# Redesigning a minibinder against a Brassica RNase H type-1 protein

A tryptophan sits in a loop of the target, just ahead of a helix lined with arginines. The target is an RNase H type-1 domain-containing protein from Brassica, and the sequence shown may be one domain of it. All structures and binding outcomes here come from computation, not experiment.

Target sequence: MYLLLANSKKRSLNPKIRLAFPWVLWQIWKARNLFCFEQRRFNAEAVIDKAMEEAAVWLHLHSFIPDDSPEITVEEMASQSWEKPPLGSFKCNMSTVWEAQTGNAGAAWIIRDSFGKALFHSRRSFVGIRSQVEATMIVLVWTTEALNDIQVKRIILETSSPQIQKNFSQASLPWSLHSLWRRFRRALDRLETYRVVRINDGCNTIAQNIAESALQVQWQQSYLARNGLDWLDARINMEASVVV

Starting 70-residue binder: DHKREVYTFKLSDKRRLKITIDYSDELFNLDIELIREDDDGREHYTSLFIGLKFDDDGNVIGEHIAFESD

A model of the two together, with the target as the first chain:
Amino acid sequence: MYLLLANSKKRSLNPKIRLAFPWVLWQIWKARNLFCFEQRRFNAEAVIDKAMEEAAVWLHLHSFIPDDSPEITVEEMASQSWEKPPLGSFKCNMSTVWEAQTGNAGAAWIIRDSFGKALFHSRRSFVGIRSQVEATMIVLVWTTEALNDIQVKRIILETSSPQIQKNFSQASLPWSLHSLWRRFRRALDRLETYRVVRINDGCNTIAQNIAESALQVQWQQSYLARNGLDWLDARINMEASVVV
Amino acid sequence: DHKREVYTFKLSDKRRLKITIDYSDELFNLDIELIREDDDGREHYTSLFIGLKFDDDGNVIGEHIAFESD
Repeated sequence: MYLLLANSKKRSLNPKIRLAFPWVLWQIWKARNLFCFEQRRFNAEAVIDKAMEEAAVWLHLHSFIPDDSPEITVEEMASQSWEKPPLGSFKCNMSTVWEAQTGNAGAAWIIRDSFGKALFHSRRSFVGIRSQVEATMIVLVWTTEALNDIQVKRIILETSSPQIQKNFSQASLPWSLHSLWRRFRRALDRLETYRVVRINDGCNTIAQNIAESALQVQWQQSYLARNGLDWLDARINMEASVVV
Repeated sequence: DHKREVYTFKLSDKRRLKITIDYSDELFNLDIELIREDDDGREHYTSLFIGLKFDDDGNVIGEHIAFESD
């Protein structure tokens, strides 16, 4: 039904589009209130069909820009050791350590080049975190917004967080975290190319140790540091020396 | 069983509307963002999120509505 109606376009619909946003909200809100007060049953498909039918009447735009990009793809790697990125690429390893009893988290990220050399890192603590999934989202947002701030446009993001799985999406998250998901999505969209990769804990120990150090000292402000950390140099160099 | 649709509408040179719909038989998430670009090229957002959950009979058993604007 909708696809057949969508082929009927009118050039006069542009003025109506500026008024469409409140009208779409009103139609969706009316459908919800009708269900609640009139005891009518809905299913998700019926709500979508009605919303799209109403939208199609006034959303025939010559400026319509369809965006059917997948939300994200999370790759899983079962590597035995940390692998250097390809020549001309960078890896950002990130880690979150959350203490359920206190609500405190330590967080870190580190960027290494194709030789395994640490270029930049950061760490901080967060307080008042109520769940592991919230901690993971806060650190994802903090890390990706930091990449935007330092104008990194091409990156391989690596994490060992169990919350970041192949079904990782807005729909898989509690509704209370939708604002963090939006910020994460926006930060990723500013990158030219990226990969999100879940790796084994044993391949993410550098970021994990940095995150733990932030929890111990309670650094509540982000900083940008060049290179790695002196106390991790031997381990960074060892990981960089592994032949793939 | 999960479907995602994204629509972006250019309203003017500095305004666009982004609508994201995630749904299944049990879930309907609507995310509407008005994206506004200021004179410095920075983006500002007015956003509405509506989440609905349904039981097997199609009754609404949960809802979440959030409005944000910067």

The binder's first strand pairs with the backbone of target I65 and D67, while its third, fourth and fifth strands meet target W175 and the neighbouring helix. Each mutant is made from, and compared with, the best design so far, called the parent sequence. Mutations always refer to the binder.

## Mutant 1: F9->L and H64->K

Q: Binder F9, on the first strand, rests against target L61 and F64, and binder H64, on the fifth, against target W175. What do leucine and lysine do here?

A: Predicted affinity falls, and the parent sequence stays. Binder L9 meets target W23, W58 and F64, while binder K64 still touches target W175. Losing either ring could be responsible.

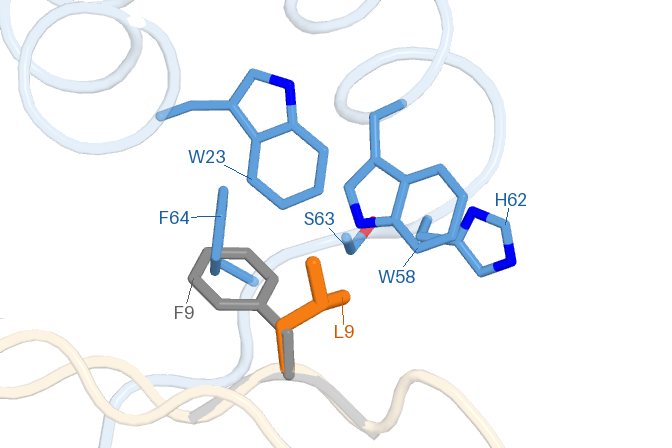
F9->L near target W23, W58 and F64, with the old binder overlaid on the new pose (old side chain gray, new orange, target blue). Only one of the repeated predictions is pictured each time, with dashes for its possible hydrogen bonds; the discussion ignores those that don't recur across predictions.

## Mutant 2: E63->S and A66->S

Q: On the fifth strand, binder E63 grazes target W175, and binder A66 grazes target H178. What if both become serine?

A: Predicted affinity is about level, so neither is kept. Binder S63 hydrogen-bonds to target Y2, but binder Y45 loses its bond to target R190. These changes may offset each other.

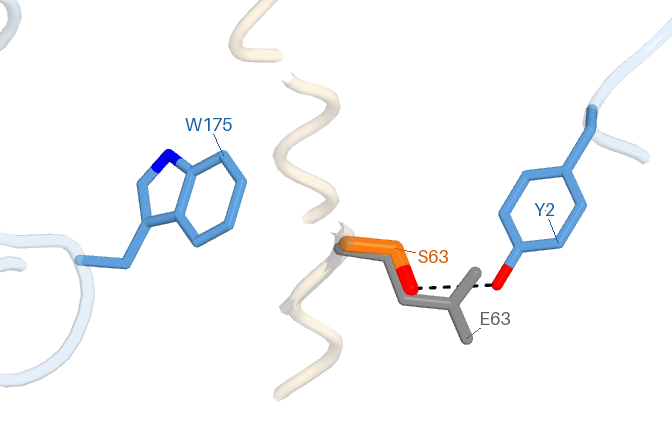
E63->S with target Y2 and W175, the old binder overlaid on the new pose.

## Mutant 3: T20->E and H64->Y

Q: Binder T20, on the second strand, has no lasting target contact, while binder H64 lies against target W175. How do glutamate and tyrosine compare?

A: Predicted affinity rises, and both mutations enter the parent sequence. In a shifted pose, binder Y64 spans target W175, S176 and H178, whereas binder E20 only brushes target W181. Binder K18 gains a salt bridge to target D67, and binder R4 loses one to target E71. Tyrosine's broader ring plausibly helps, though the two mutations are not tested separately.

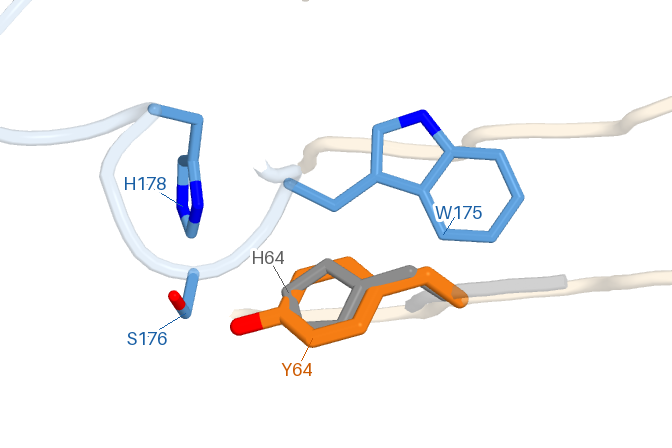
H64->Y with target W175, S176 and H178, the old binder overlaid on the new pose.

## Mutant 4: F9->L and E63->S

Q: Binder F9 now contacts target W58, L59 and F64, and binder E63 skims target Y2 and W175. What follows from shrinking both?

A: The score scarcely moves, and the parent sequence stands. Binder L9 retains target W58 and F64, so leucine appears hydrophobic enough for this patch. That points to H64->K as the likelier cost in mutant 1.

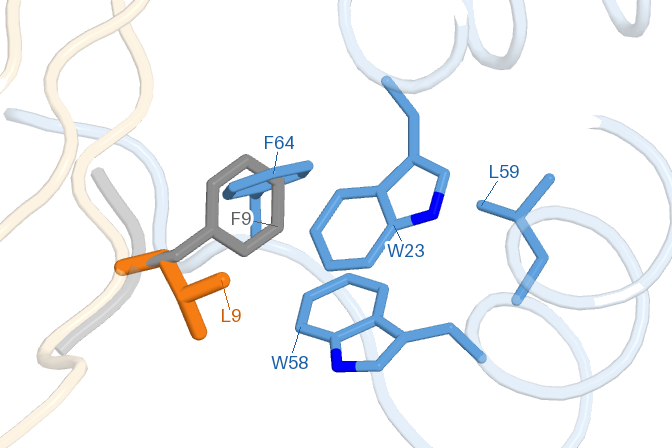
F9->L beside target W23, W58, L59 and F64.

## Mutant 5: F9->L and T46->I

Q: What if the same leucine comes with isoleucine at binder T46, a fourth-strand residue in faint contact with target W29?

A: There is no clear predicted gain or loss, and neither mutation is adopted. Binder L9 again meets target W58 and F64. Binder I46 finds no steady partner, so its added hydrophobic surface probably goes unused.

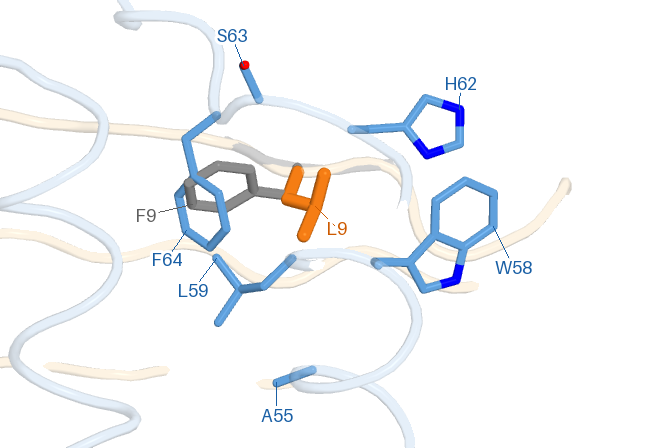
F9->L near target W58, L59 and F64, the old binder overlaid on the new pose.

## Mutant 6: E63->Y and Y64->T

Q: Binder E63 skims target Y2 and W175, while binder Y64 covers target W175, S176 and H178. What happens when tyrosine moves back one position and threonine takes its place?

A: The predicted loss is large, and the mutant is dropped. No reliable bound arrangement emerges. Adjacent strand residues point in opposite directions, so tyrosine at binder position 63 probably cannot replace the ring at 64.

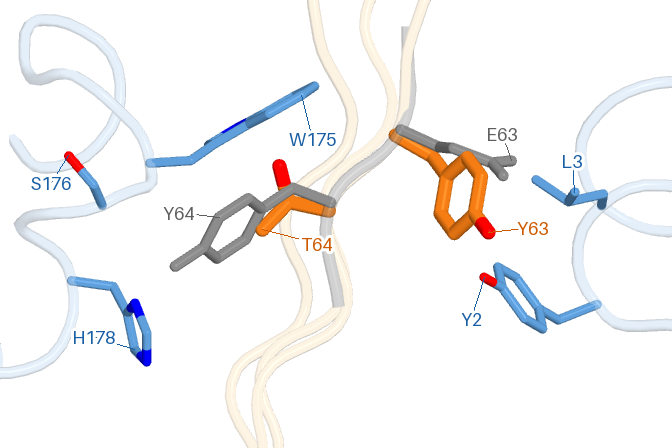
E63->Y and Y64->T placed on the earlier pose, near target Y2, W175, S176 and H178.

## Mutant 7: V6->N and L27->V

Q: Binder V6 pairs its first-strand backbone with target D67, and binder L27, on the third strand, leans on target A171 and W175. How do asparagine and valine fare?

A: This mutant is inferior by the score and is set aside. Binder N6 preserves the backbone bond, but binder V27 hardly reaches target W175. The pose shifts, and binder R4 loses its hydrogen bond to target S69. Valine may be too short, although asparagine's lower preference for strands could also matter.

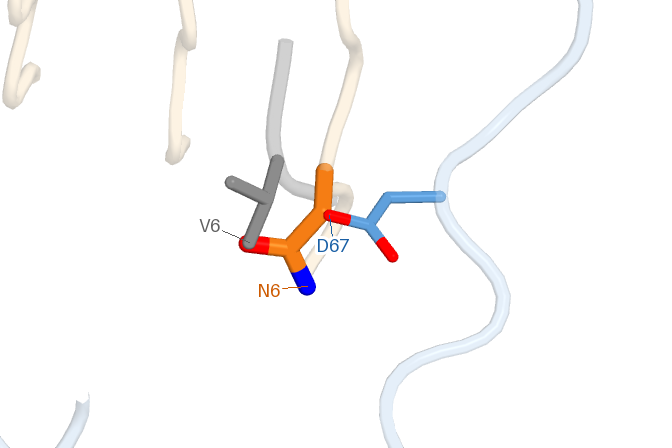
V6->N beside target D67.

## Mutant 8: Y64->E and F67->Y

Q: Binder Y64 lies across target W175, S176 and H178, and binder F67, on the same strand, brushes target R32. What do glutamate and tyrosine bring?

A: Predicted affinity is much lower, so the parent sequence remains. The pose moves, binder E64 retains only target W175, and binder Y67 has no stable contact. Together with the lysine and threonine mutants, this suggests that binder position 64 prefers an aromatic ring.

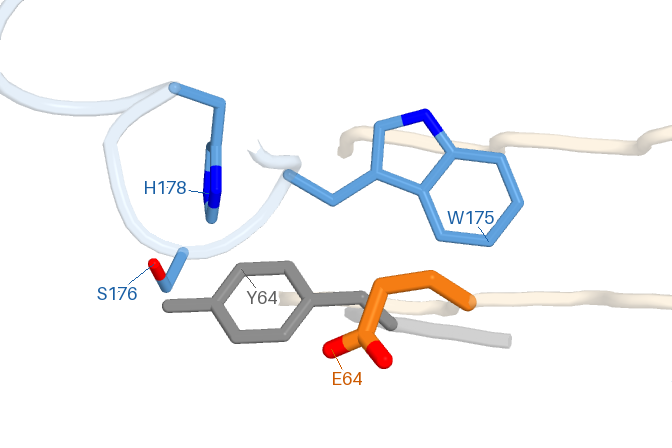
Y64->E beside target W175, S176 and H178.

## Mutant 9: L30->A and F49->L

Q: Binder L30, on the third strand, grazes target F21. Binder F49, on the fourth, sits against target Q170, W175 and H178. What if both get smaller?

A: Predicted affinity falls sharply, and both mutations are discarded. The binder cannot be placed with confidence. It may miss the ring beside target W175, or alanine may leave a cavity in its own fold.

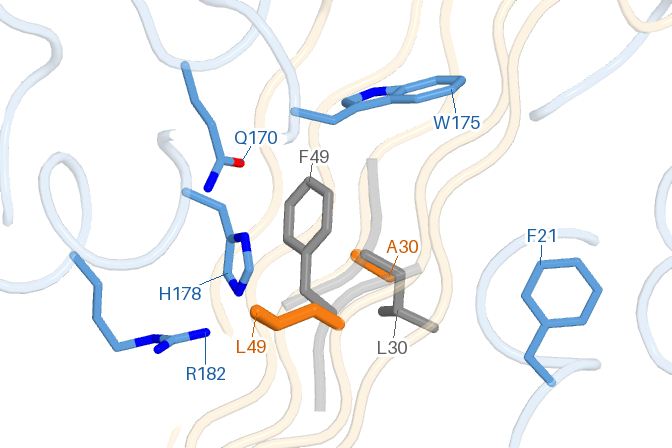
F49->L and L30->A placed on the earlier pose, near target F21, Q170, W175 and H178.

## Mutant 10: R4->Y and V60->N

Q: Binder R4, on the first strand, hydrogen-bonds to the backbone of target S69, touches target E71 and lies near the like-charged target R185. Binder V60, in a loop, has no steady partner. How do tyrosine and asparagine perform?

A: The pair is far inferior by the score and is not retained. Without a dependable pose, lost arginine contacts are only a possible explanation.

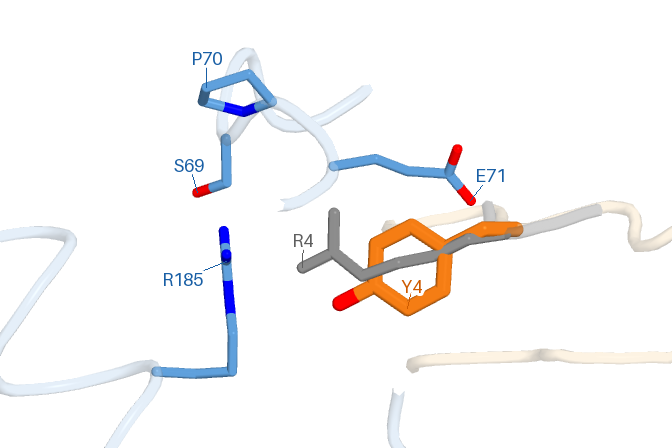
R4->Y placed on the earlier pose, near target S69, E71 and R185.

## Mutant 11: R4->Y and E63->P

Q: What if R4->Y comes instead with proline at binder E63, which lightly touches target Y2 and W175?

A: A large predicted loss leaves the parent sequence in place. The pose is again uncertain. Suspicion falls on the shared R4->Y, but proline lacks a backbone NH and could itself disrupt the fifth strand.

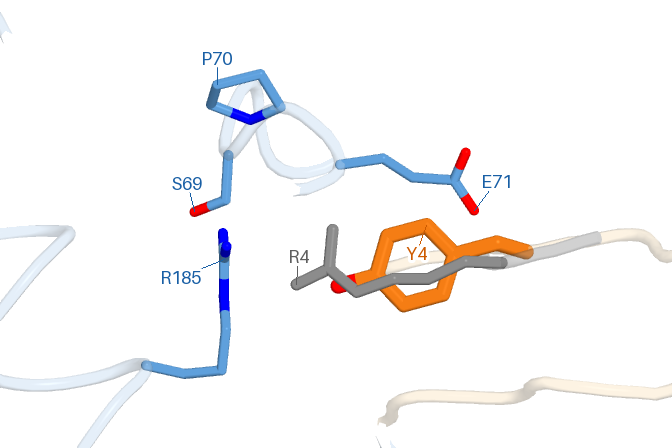
R4->Y overlaid on the earlier pose, with target S69, P70, E71 and R185.

## Mutant 12: F54->L and E68->S

Q: Binder F54, on the fourth strand, skims target A6. Binder E68, on the fifth, hydrogen-bonds to target S179 and forms a salt bridge with target R182. What do leucine and serine change?

A: Predicted affinity is far lower, and neither is kept. No trustworthy pose results. Short, neutral serine cannot reproduce the salt bridge, a likely cost, though removing phenylalanine may also disturb the fold.

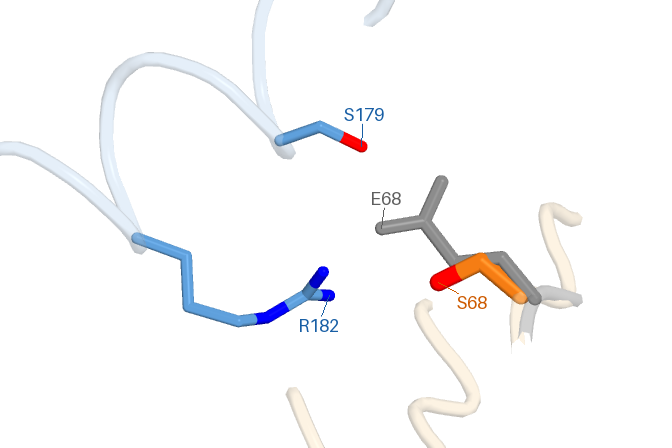
E68->S placed on the earlier pose, near target S179 and R182.

## Mutant 13: Y45->W and G58->D

Q: Binder Y45, on the fourth strand, rests on target R186 and hydrogen-bonds to target R190. Binder G58, in a loop, makes no lasting contact. What comes of tryptophan and aspartate?

A: Predicted affinity falls, so the parent sequence continues. Binder W45 still meets target R186 but lacks the bond to target R190, while binder D58 gains a salt bridge with target K9. The missing hydroxyl, or the loss of glycine's flexibility, may outweigh that new pairing.

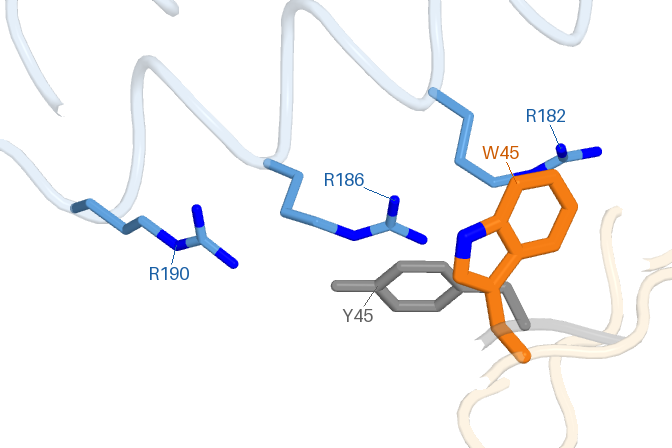
Y45->W beside target R182, R186 and R190.

## Mutant 14: S47->W and G51->E

Q: On the fourth strand, binder S47 just reaches target R182, and binder G51 just reaches target W175. What happens with larger side chains?

A: The result is a steep predicted loss, and the mutant is abandoned. With no convincing pose, contacts cannot explain it, though either side chain might crowd the interface.

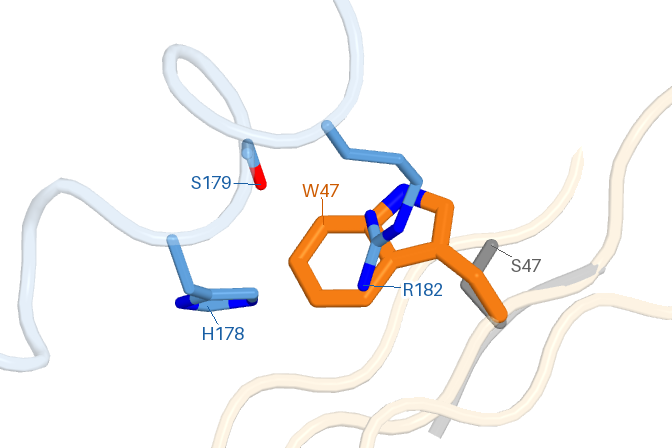
S47->W placed on the earlier pose, near target H178, S179 and R182.

## Mutant 15: D22->V and F67->L

Q: Binder D22, on the second strand, grazes target S169, Q170 and A171, while binder F67 brushes target R32. How do valine and leucine compare?

A: Predicted affinity is higher, and both mutations join the parent sequence. The pose shifts, binder V22 settles against target Q170 and A171, and binder L67 has no steady contact. Target Q170 gains a hydrogen bond from binder N29 but loses touch with binder F49. Valine may suit this uncharged patch because it is easier to bury than aspartate, although neither mutation is isolated.

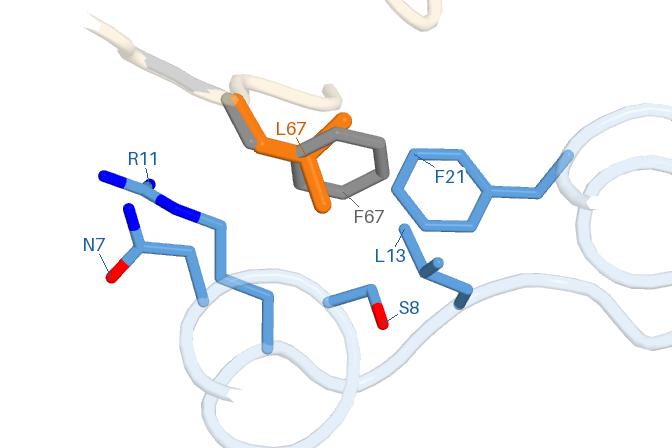
F67->L near target R11, L13 and F21, the old binder overlaid on the new pose.

## Mutant 16: H2->Y and F9->L

Q: Binder H2, in a loop, hydrogen-bonds to target E71 and touches target A171. Binder F9 now rests on target F64. What do tyrosine and leucine do?

A: Predicted affinity holds roughly steady, and neither is adopted. Binder Y2 keeps target A171 without the hydrogen bond, and binder L9 meets target W58 and F64. That bond seems dispensable, or its loss is compensated.

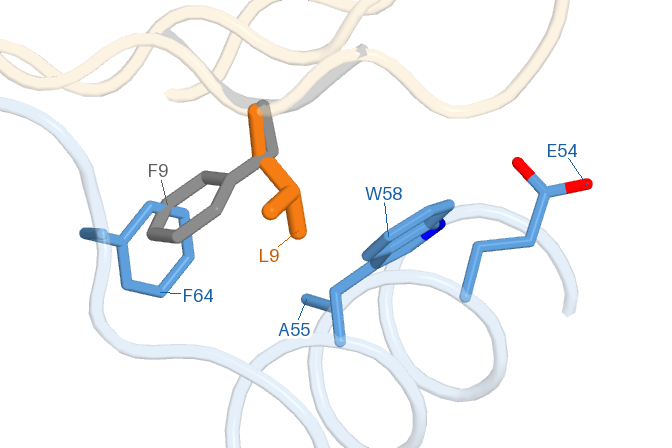
F9->L near target W58 and F64, the old binder overlaid on the new pose.

## Mutant 17: E63->S and I65->T

Q: Binder E63 skims target W175, and binder I65, also on the fifth strand, has no stable contact. What if both become small and polar?

A: The mutant roughly ties with the parent sequence, which is retained. Contacts at both positions are unchanged, suggesting that these side chains add little to the interface.

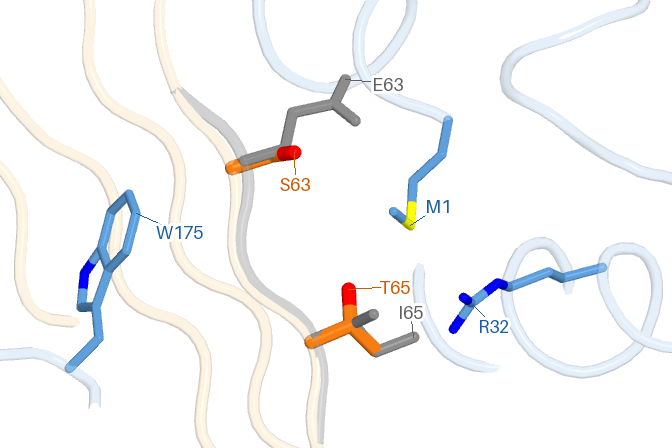
I65->T and E63->S with target M1, R32 and W175, the old binder overlaid on the new pose.

## The final design: T20->E, D22->V, H64->Y and F67->L

Mutant 15 is the best overall. Its predicted affinity is far higher than that of the starting design, and its interface is modelled with confidence.

Final sequence: DHKREVYTFKLSDKRRLKIEIVYSDELFNLDIELIREDDDGREHYTSLFIGLKFDDDGNVIGEYIALESD

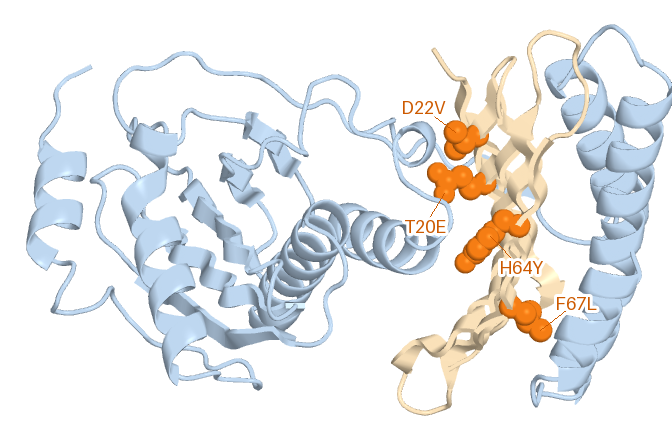
The final complex, with the target pale blue, the binder pale orange and side chains that differ from the start as orange spheres.

## What this target wants from a binder

Because mutations come in pairs, preferences at single positions are inferences. Around target W175 and H178, the predictions favor aromatic rings, supplied by binder F49 and Y64. Beside target A171, they favor aliphatic binder V22 and L27, with binder N29 hydrogen-bonding to target Q170 and W175.

Along the target's arginine-rich helix, the favored design offers acids and a hydroxyl. Binder D31, E33 and E68 pair with target R182, and binder Y45 bonds to target R190. On the first strand, binder T8 pairs with the backbone of target I65, binder R4 reaches target S69 and E71, and either phenylalanine or leucine serves at binder position 9.

The predictions argue against removing the rings at binder positions 49 and 64, shortening binder L27 or E68, replacing binder R4 or Y45 with the aromatics tried, and enlarging binder S47 and G51 together.